Researcher: The target is the CRISPR type III-B/RAMP module-associated protein Cmr5: MRSSVADDVAAERARQDVKWGVQNHPDGTGPGTHPLLALVGSIAPGAAWLAARATSLTDTAANAGTLTWRHILLEEVFEALAEDDPERLRAELVQVAAVAQQWAEAIDRRRAHRG

The starting design is a 73-residue minibinder: SDLEWKIKQVRKRLVILNYQLVRAAQEGAPPAVVRSLIERMQKVLDENPYEAFDPLRRRLEIHKAYLARREAQ

Computed backbone of the complex, before any changes:
């Protein structure tokens, strides 16, 4: 019997703390930040634009019946990256974690059906 | 704001319901399944009378028309 995704996440967080200790970094988020600059080249949209675009692509995929976990995760990630209020950012990060957990749980359900 | 956050969360529920209806139509699900999903989506929209959801209200009308065609066959 595999451990639950929730247990595996908790175990990984414990391992991270052992390896790295408690970490503190600036957020680096906000609607005017450019999270993809240099990653995708010299032209990089702002975080607010990326969030709005991801929402549009998610809606389009839902209308077409082609919605995937990738669409859902990317929308949540860019919403978090576009957030500059700490309490809203915290709430967005909880949503990102929940989507990742749901996706991993979906994978587990597929494995259970195939043995 | 709290309202913006609530609208965002409700929109996500509606987008998933819309997707489920699109898939149900593509897969030829029983009309009872389609009706149940329409009723769930209608209830969420009725409880949240925001203009921001007008595109999703238009989607729901498309699904109702589909159900009507299925039930007429």

How does it sit?

Modeller: Its first helix lies across the target. Binder Trp5 rests against target Ala91 and Glu92, while binder Lys8, Arg11 and Lys12 pair with target Glu92, Asp59, Glu76 and Glu79. Farther along, binder Asn18, Tyr19, Val22, Arg23 and Gln26 meet a target helix end and loop, from Ala62 to Leu67. Arg59, on the binder's third helix, reaches target Asn63. All structures and binding effects here are computed and would need testing by experiment.

Researcher: Does the first step, S1E, K8R and V22F in the binder, strengthen its hold?

Modeller: No, predicted binding gets much weaker, with no reliable placement. Arginine keeps Lys8's charge but changes its shape, and phenylalanine may crowd target Asn63 and Gly65, where Val22 fits. Ser1 only grazes the target to begin with.

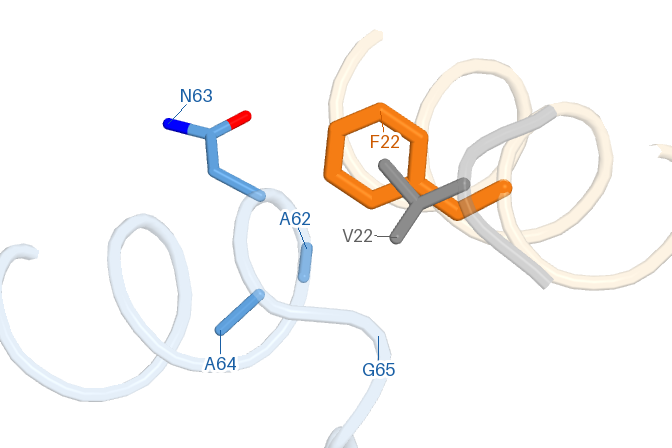
V22F beside target Ala62 to Gly65, with the old side chain gray, the new one orange and target residues blue. In every panel, a dashed line is a polar contact in that particular model; the discussion ignores those that don't recur across predictions.

Researcher: Explain how R11N with R59F changes binding.

Modeller: The pair erodes predicted binding. Asn11 offers target Asp59 a hydrogen bond in place of a salt bridge, and Phe59 cannot hydrogen-bond to target Asn63. New contacts from binder Val15 and Ile16 apparently don't compensate.

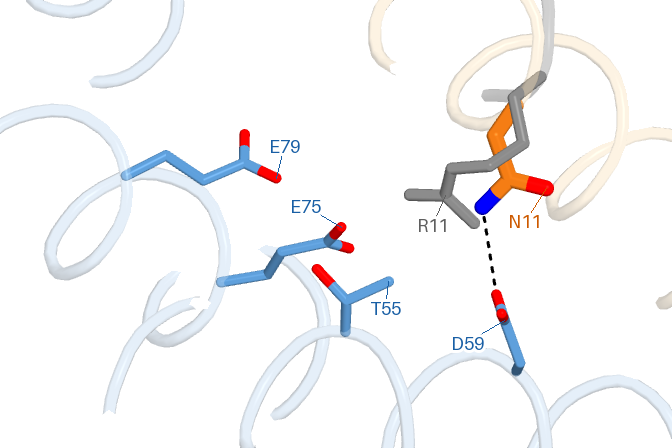
R11N near target Thr55, Asp59, Glu75 and Glu79.

Researcher: Characterise the outcome of Q9L with V22S.

Modeller: Essentially unchanged binding is predicted, so neither is kept. Binder position 9 just brushes target Gln95 either way. Ser22 trades valine's packing for hydrogen bonds to the backbone of target Ala62 and Asn63, perhaps an even exchange.

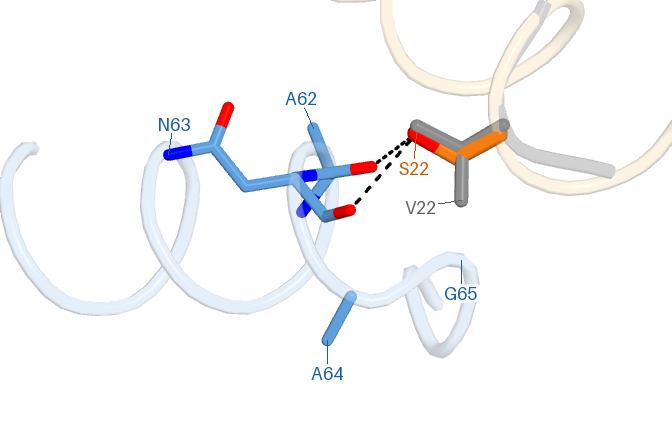
V22S beside target Ala62 to Gly65.

Researcher: Would E4K, K8M and V22R hurt the grip?

Modeller: Yes, they are expected to weaken it greatly. Met8 still lies against target Glu79 but loses the salt bridge to Glu92, a plausible cost. Arg22 hydrogen-bonds to the backbone of target Asn63, and binder position 4 has no lasting contact before or after.

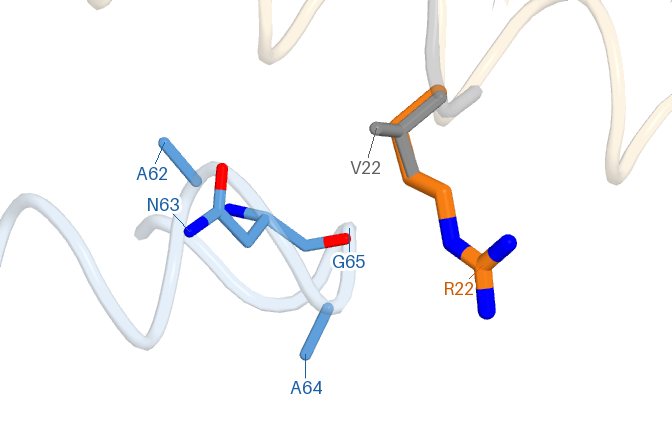
V22R beside target Ala62 to Gly65.

Researcher: Do E4R, K8V and Y19F strengthen the hold?

Modeller: No, modelled binding gets weaker. Phe19 preserves tyrosine's contacts with target Ala62, Gly65 and Leu67. The likelier costs are Val8, which loses the salt bridge, and Arg4, which brings positive charge near target Arg88.

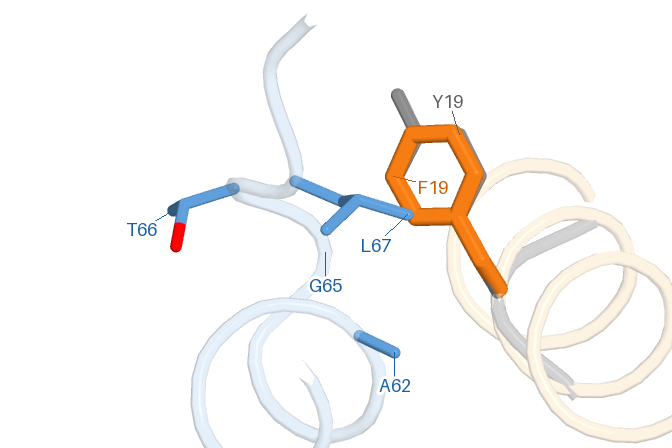
Y19F near target Ala62, Gly65, Thr66 and Leu67.

Researcher: What do R11H and K12E do to binding?

Modeller: They erode it severely in the prediction, leaving the binder's position uncertain. Histidine is shorter than Arg11 and mostly neutral, while Glu12 would probably repel target Glu76 and Glu79, the partners of Lys12.

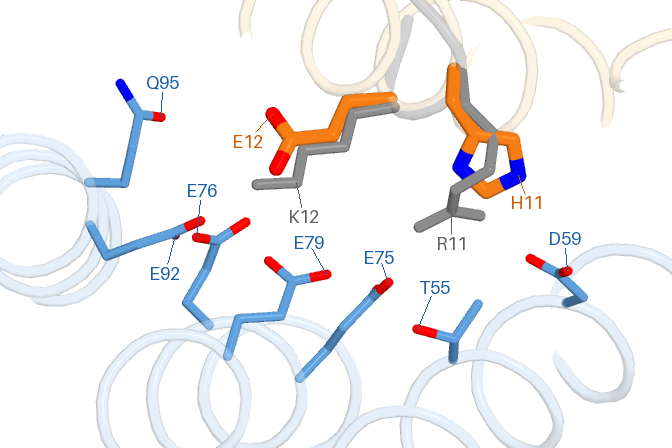
K12E and R11H, laid onto the earlier design's pose, near target Asp59, Glu76 and Glu79.

Researcher: How would you characterise W5S, N18S and R59G?

Modeller: Badly impaired binding is predicted, with no dependable pose. Trp5's broad ring is gone, and both binder side chains that hydrogen-bond to target Asn63 are cut back. Their separate costs are unknown.

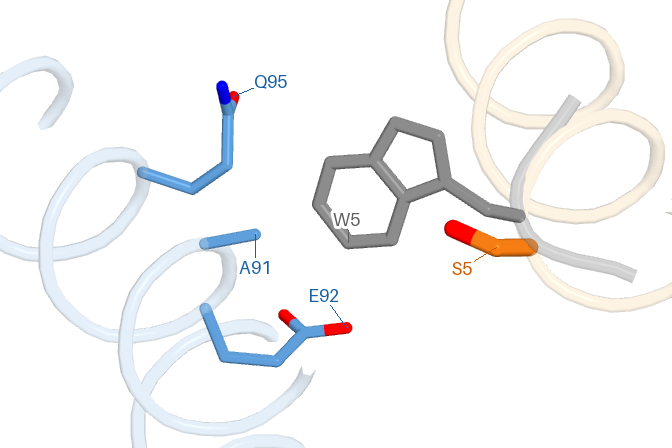
W5S near target Ala91, Glu92 and Gln95.

Researcher: Would E4D, Q9L and Y19L hurt the grip?

Modeller: Yes, the expected loss is large, and no clear docking emerges. Q9L is tolerated alongside V22S, and Glu4 makes no stable contact here. Suspicion falls on Leu19, which may cover the target loop less well than an aromatic ring.

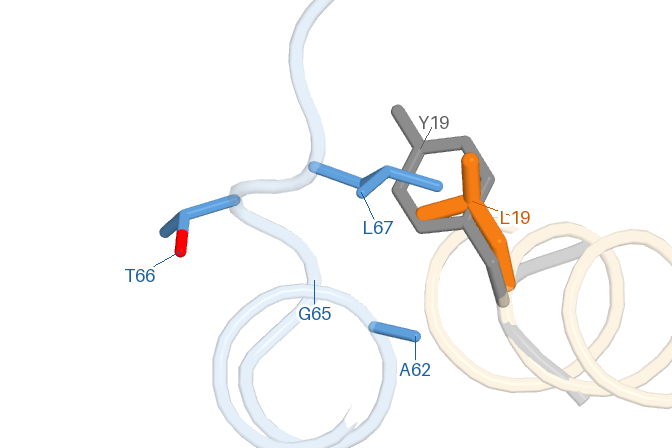
Y19L, laid onto the earlier design's pose, near target Ala62, Gly65, Thr66 and Leu67.

Researcher: Does combining K8Y, V22I and Q26E strengthen binding?

Modeller: No, predicted binding falls sharply, without a trustworthy placement. Tyrosine cannot replace Lys8's salt bridge, and isoleucine adds bulk beside the target loop. Glutamate lacks the amide hydrogens that Gln26 can offer the backbone of target Ala64.

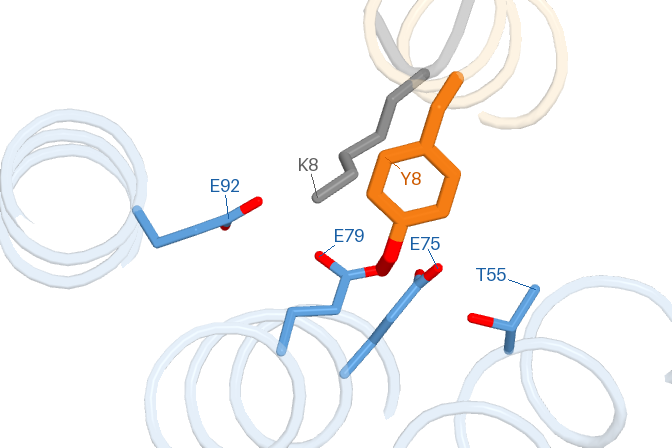
K8Y near target Thr55, Glu75, Glu79 and Glu92.

Researcher: Explain the effect of S1Q, R11L and V22F.

Modeller: They erode modelled binding heavily, and the pose is unresolved. Leucine gives target Asp59 no charged partner, and Phe22 may again crowd the loop. The binder's terminal serine has little contact to lose.

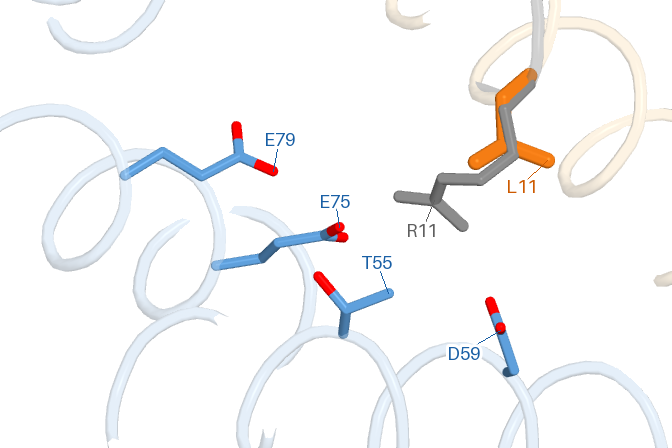
R11L, laid onto the earlier design's pose, near target Thr55, Asp59, Glu75 and Glu79.

Researcher: Characterise S1H with V22L.

Modeller: Greatly impaired binding is predicted, with no credible arrangement. Since Ser1 hardly meets target Arg88, this hints that even leucine is awkward where Val22 touches target Asn63 and Gly65, though histidine could contribute.

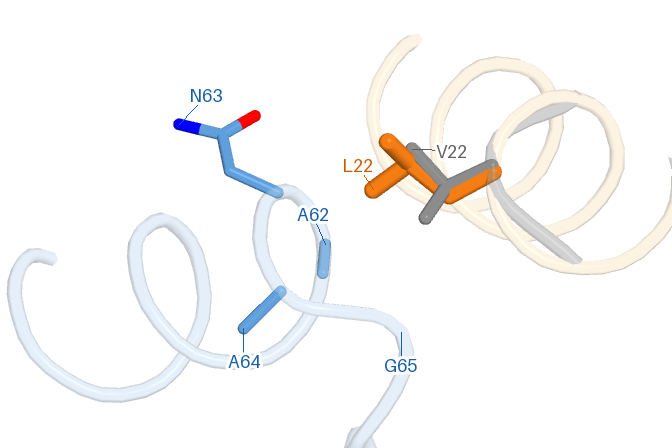
V22L, laid onto the earlier design's pose, beside target Ala62 to Gly65.

Researcher: Would K12T with V22K hurt the grip?

Modeller: Yes, it should weaken considerably, and the prediction settles on no pose. Threonine cannot form Lys12's salt bridges to target Glu76 and Glu79, while Lys22 puts a long, charged chain in valine's compact spot.

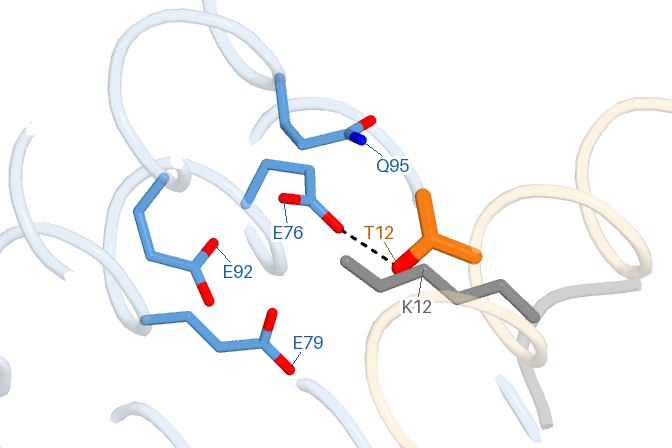
K12T near target Glu76, Glu79, Glu92 and Gln95.

Researcher: Do W5F, I16R and E27N strengthen the hold?

Modeller: No, computed binding gets weaker. Phe5 keeps target Ala91 and Glu92 and adds Arg88. Arg16 gives up isoleucine's light touch on target Leu67 and Ile72 to skim Gln102, and binder position 27 stays unengaged. These contacts don't clearly explain the decline.

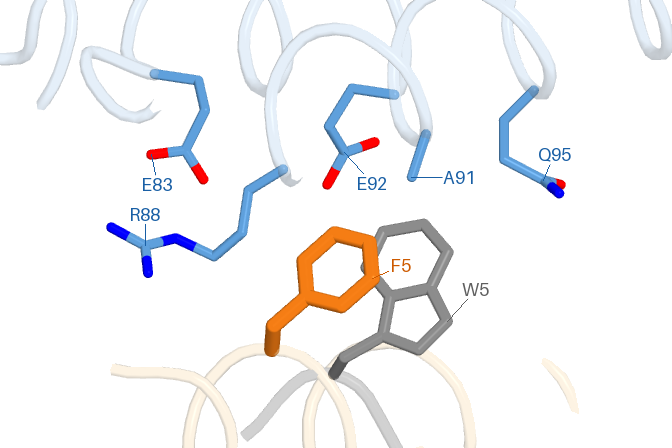
W5F near target Arg88, Ala91, Glu92 and Gln95.

Researcher: How does S1W with V22T change binding?

Modeller: It boosts predicted binding, and this variant becomes the running best. Thr22 still touches target Gly65 and now hydrogen-bonds to the backbone of Asn63, as does binder Arg59. Threonine plausibly suits the site by adding a hydroxyl at valine's size. Trp1 shows no persistent contact, but the two substitutions aren't tested separately.

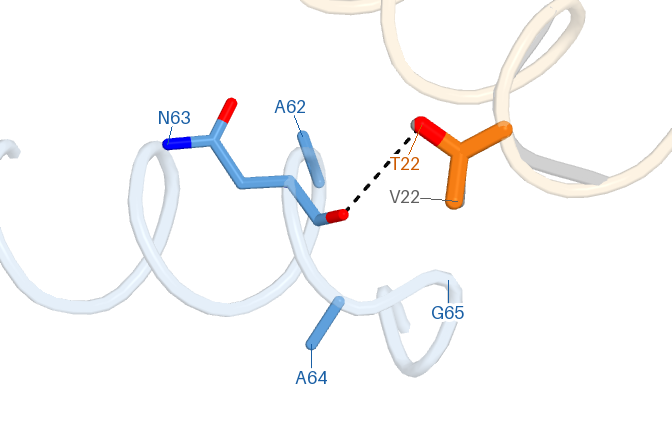
V22T beside target Ala62 to Gly65.

Researcher: On that new background, characterise R11S with R59T.

Modeller: Severely impaired binding is predicted, with no firm placement. In the running best, Arg11 bridges target Asp59 and Glu75, and Arg59 hydrogen-bonds to target Asn63. Serine and threonine are probably too short to take over, and neither is charged.

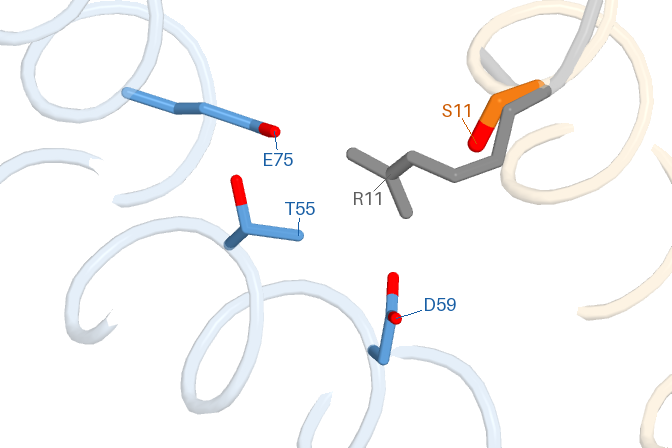
R11S, laid onto the earlier design's pose, near target Thr55, Asp59 and Glu75.

Researcher: Would F53L, L56H and R58E hurt the grip?

Modeller: No, they are expected to improve it, and all three join the running best. They sit on the binder's third helix, where none of the original three holds the target and only the new His56 grazes target Asp59. Binder Trp1 gains packing against target Arg88, and Thr22 against Asn63. The benefit may be indirect, and no single substitution can be credited.

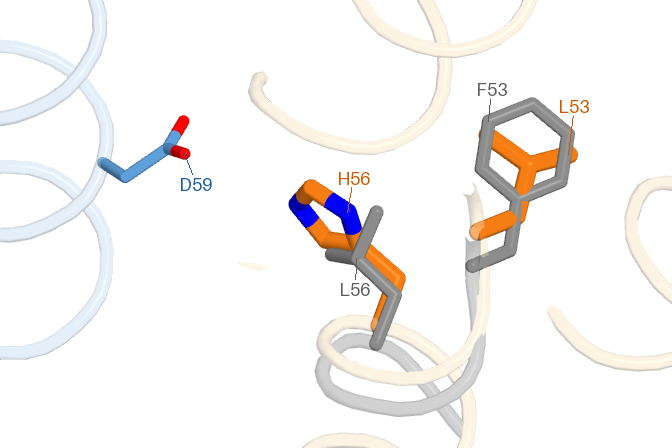
L56H and F53L with target Asp59.

Researcher: Does adding K8E, Q9N and R59H strengthen the hold?

Modeller: No, predicted binding gets far weaker. Glu8 puts negative charge near target Glu75 and Glu79, probably causing repulsion. His59 touches target Asn63 without arginine's hydrogen bond, Asn9 leaves target Gln95, and binder Trp1 loses target Glu87 and Ala91.

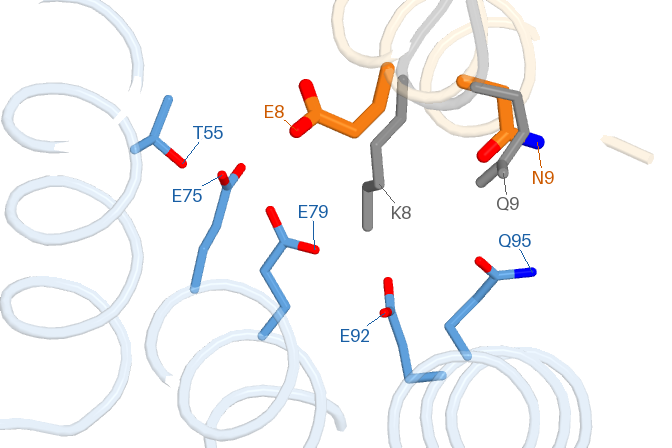
K8E and Q9N near target Glu75, Glu79, Glu92 and Gln95.

Researcher: Explain what E4I, R23Q and R59K do.

Modeller: They erode modelled binding sharply. Ile4 removes the salt bridge that Glu4 makes with target Arg88 in the running best, and Gln23 pulls back from target Gly65. Lys59 keeps the charge but loses the hydrogen bond to target Asn63, and binder Thr22 also lets go of that residue.

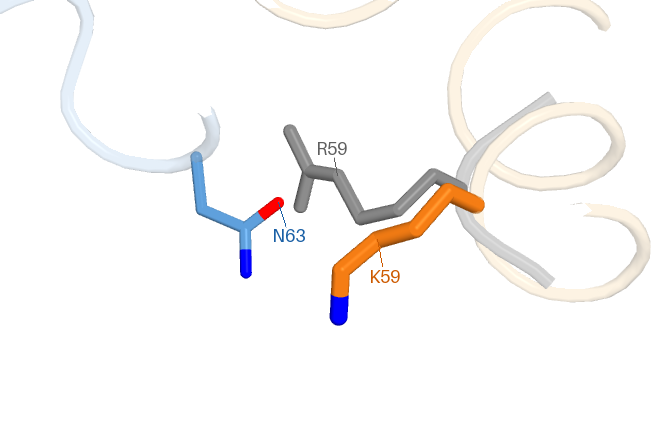
R59K beside target Asn63.

Researcher: Characterise E4I, R11A and Q26R.

Modeller: Strongly impaired binding is predicted. Arg26 preserves the hydrogen bond to the backbone of target Ala64, so the likelier cause is losing the salt bridges of binder Glu4 and Arg11. Thr22's packing against target Asn63 also goes.

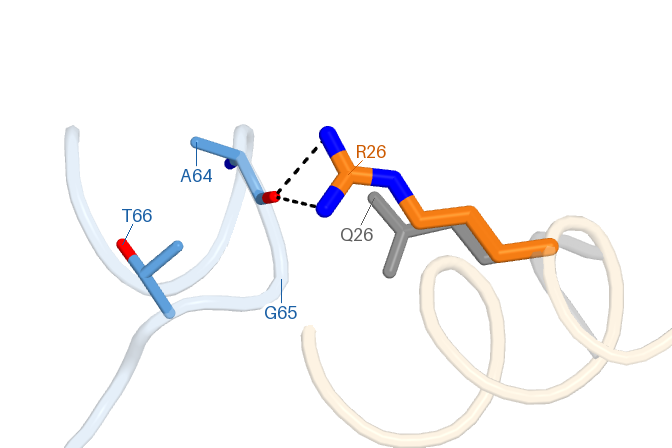
Q26R near target Ala64, Gly65 and Thr66.

Researcher: Which design is best overall?

Modeller: The one carrying S1W, V22T, F53L, L56H and R58E, with a confidently modelled interface and far better predicted binding than the start: WDLEWKIKQVRKRLVILNYQLTRAAQEGAPPAVVRSLIERMQKVLDENPYEALDPHRERLEIHKAYLARREAQ

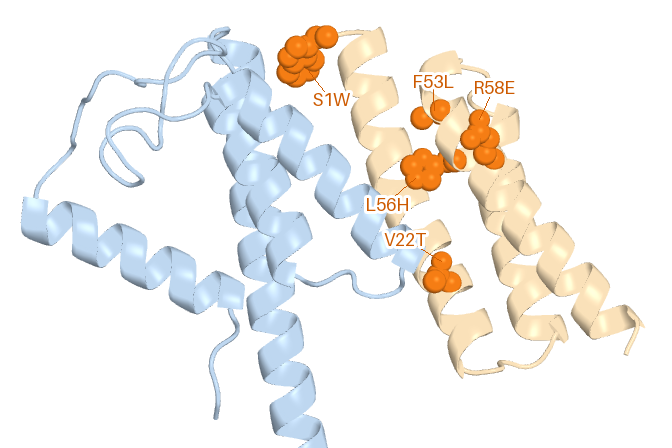
The final complex, with the target pale blue, the binder pale orange and side chains that differ from the start as orange spheres.

Researcher: What does this target want from a binder?

Modeller: The predictions favor a helix that matches its charges. Binder Lys8, Arg11 and Lys12 serve the acidic patch of target Asp59, Glu75, Glu76, Glu79 and Glu92, while binder Glu4 pairs with target Arg88. Aromatic rings flank these: binder Trp1 and Trp5 around target Ala91, and Tyr19 against target Ala62, Gly65 and Leu67.

Around target Asn63, they favor hydrogen bonding from binder Asn18, Arg59 and a compact Thr22, with Arg23 and Gln26 along the adjoining loop. Avoid acidic or neutral replacements at binder positions 8, 11 and 12, anything larger than valine at 22, and swapping out Arg59, even for lysine. Because the substitutions always come in groups, each single-position preference remains an inference.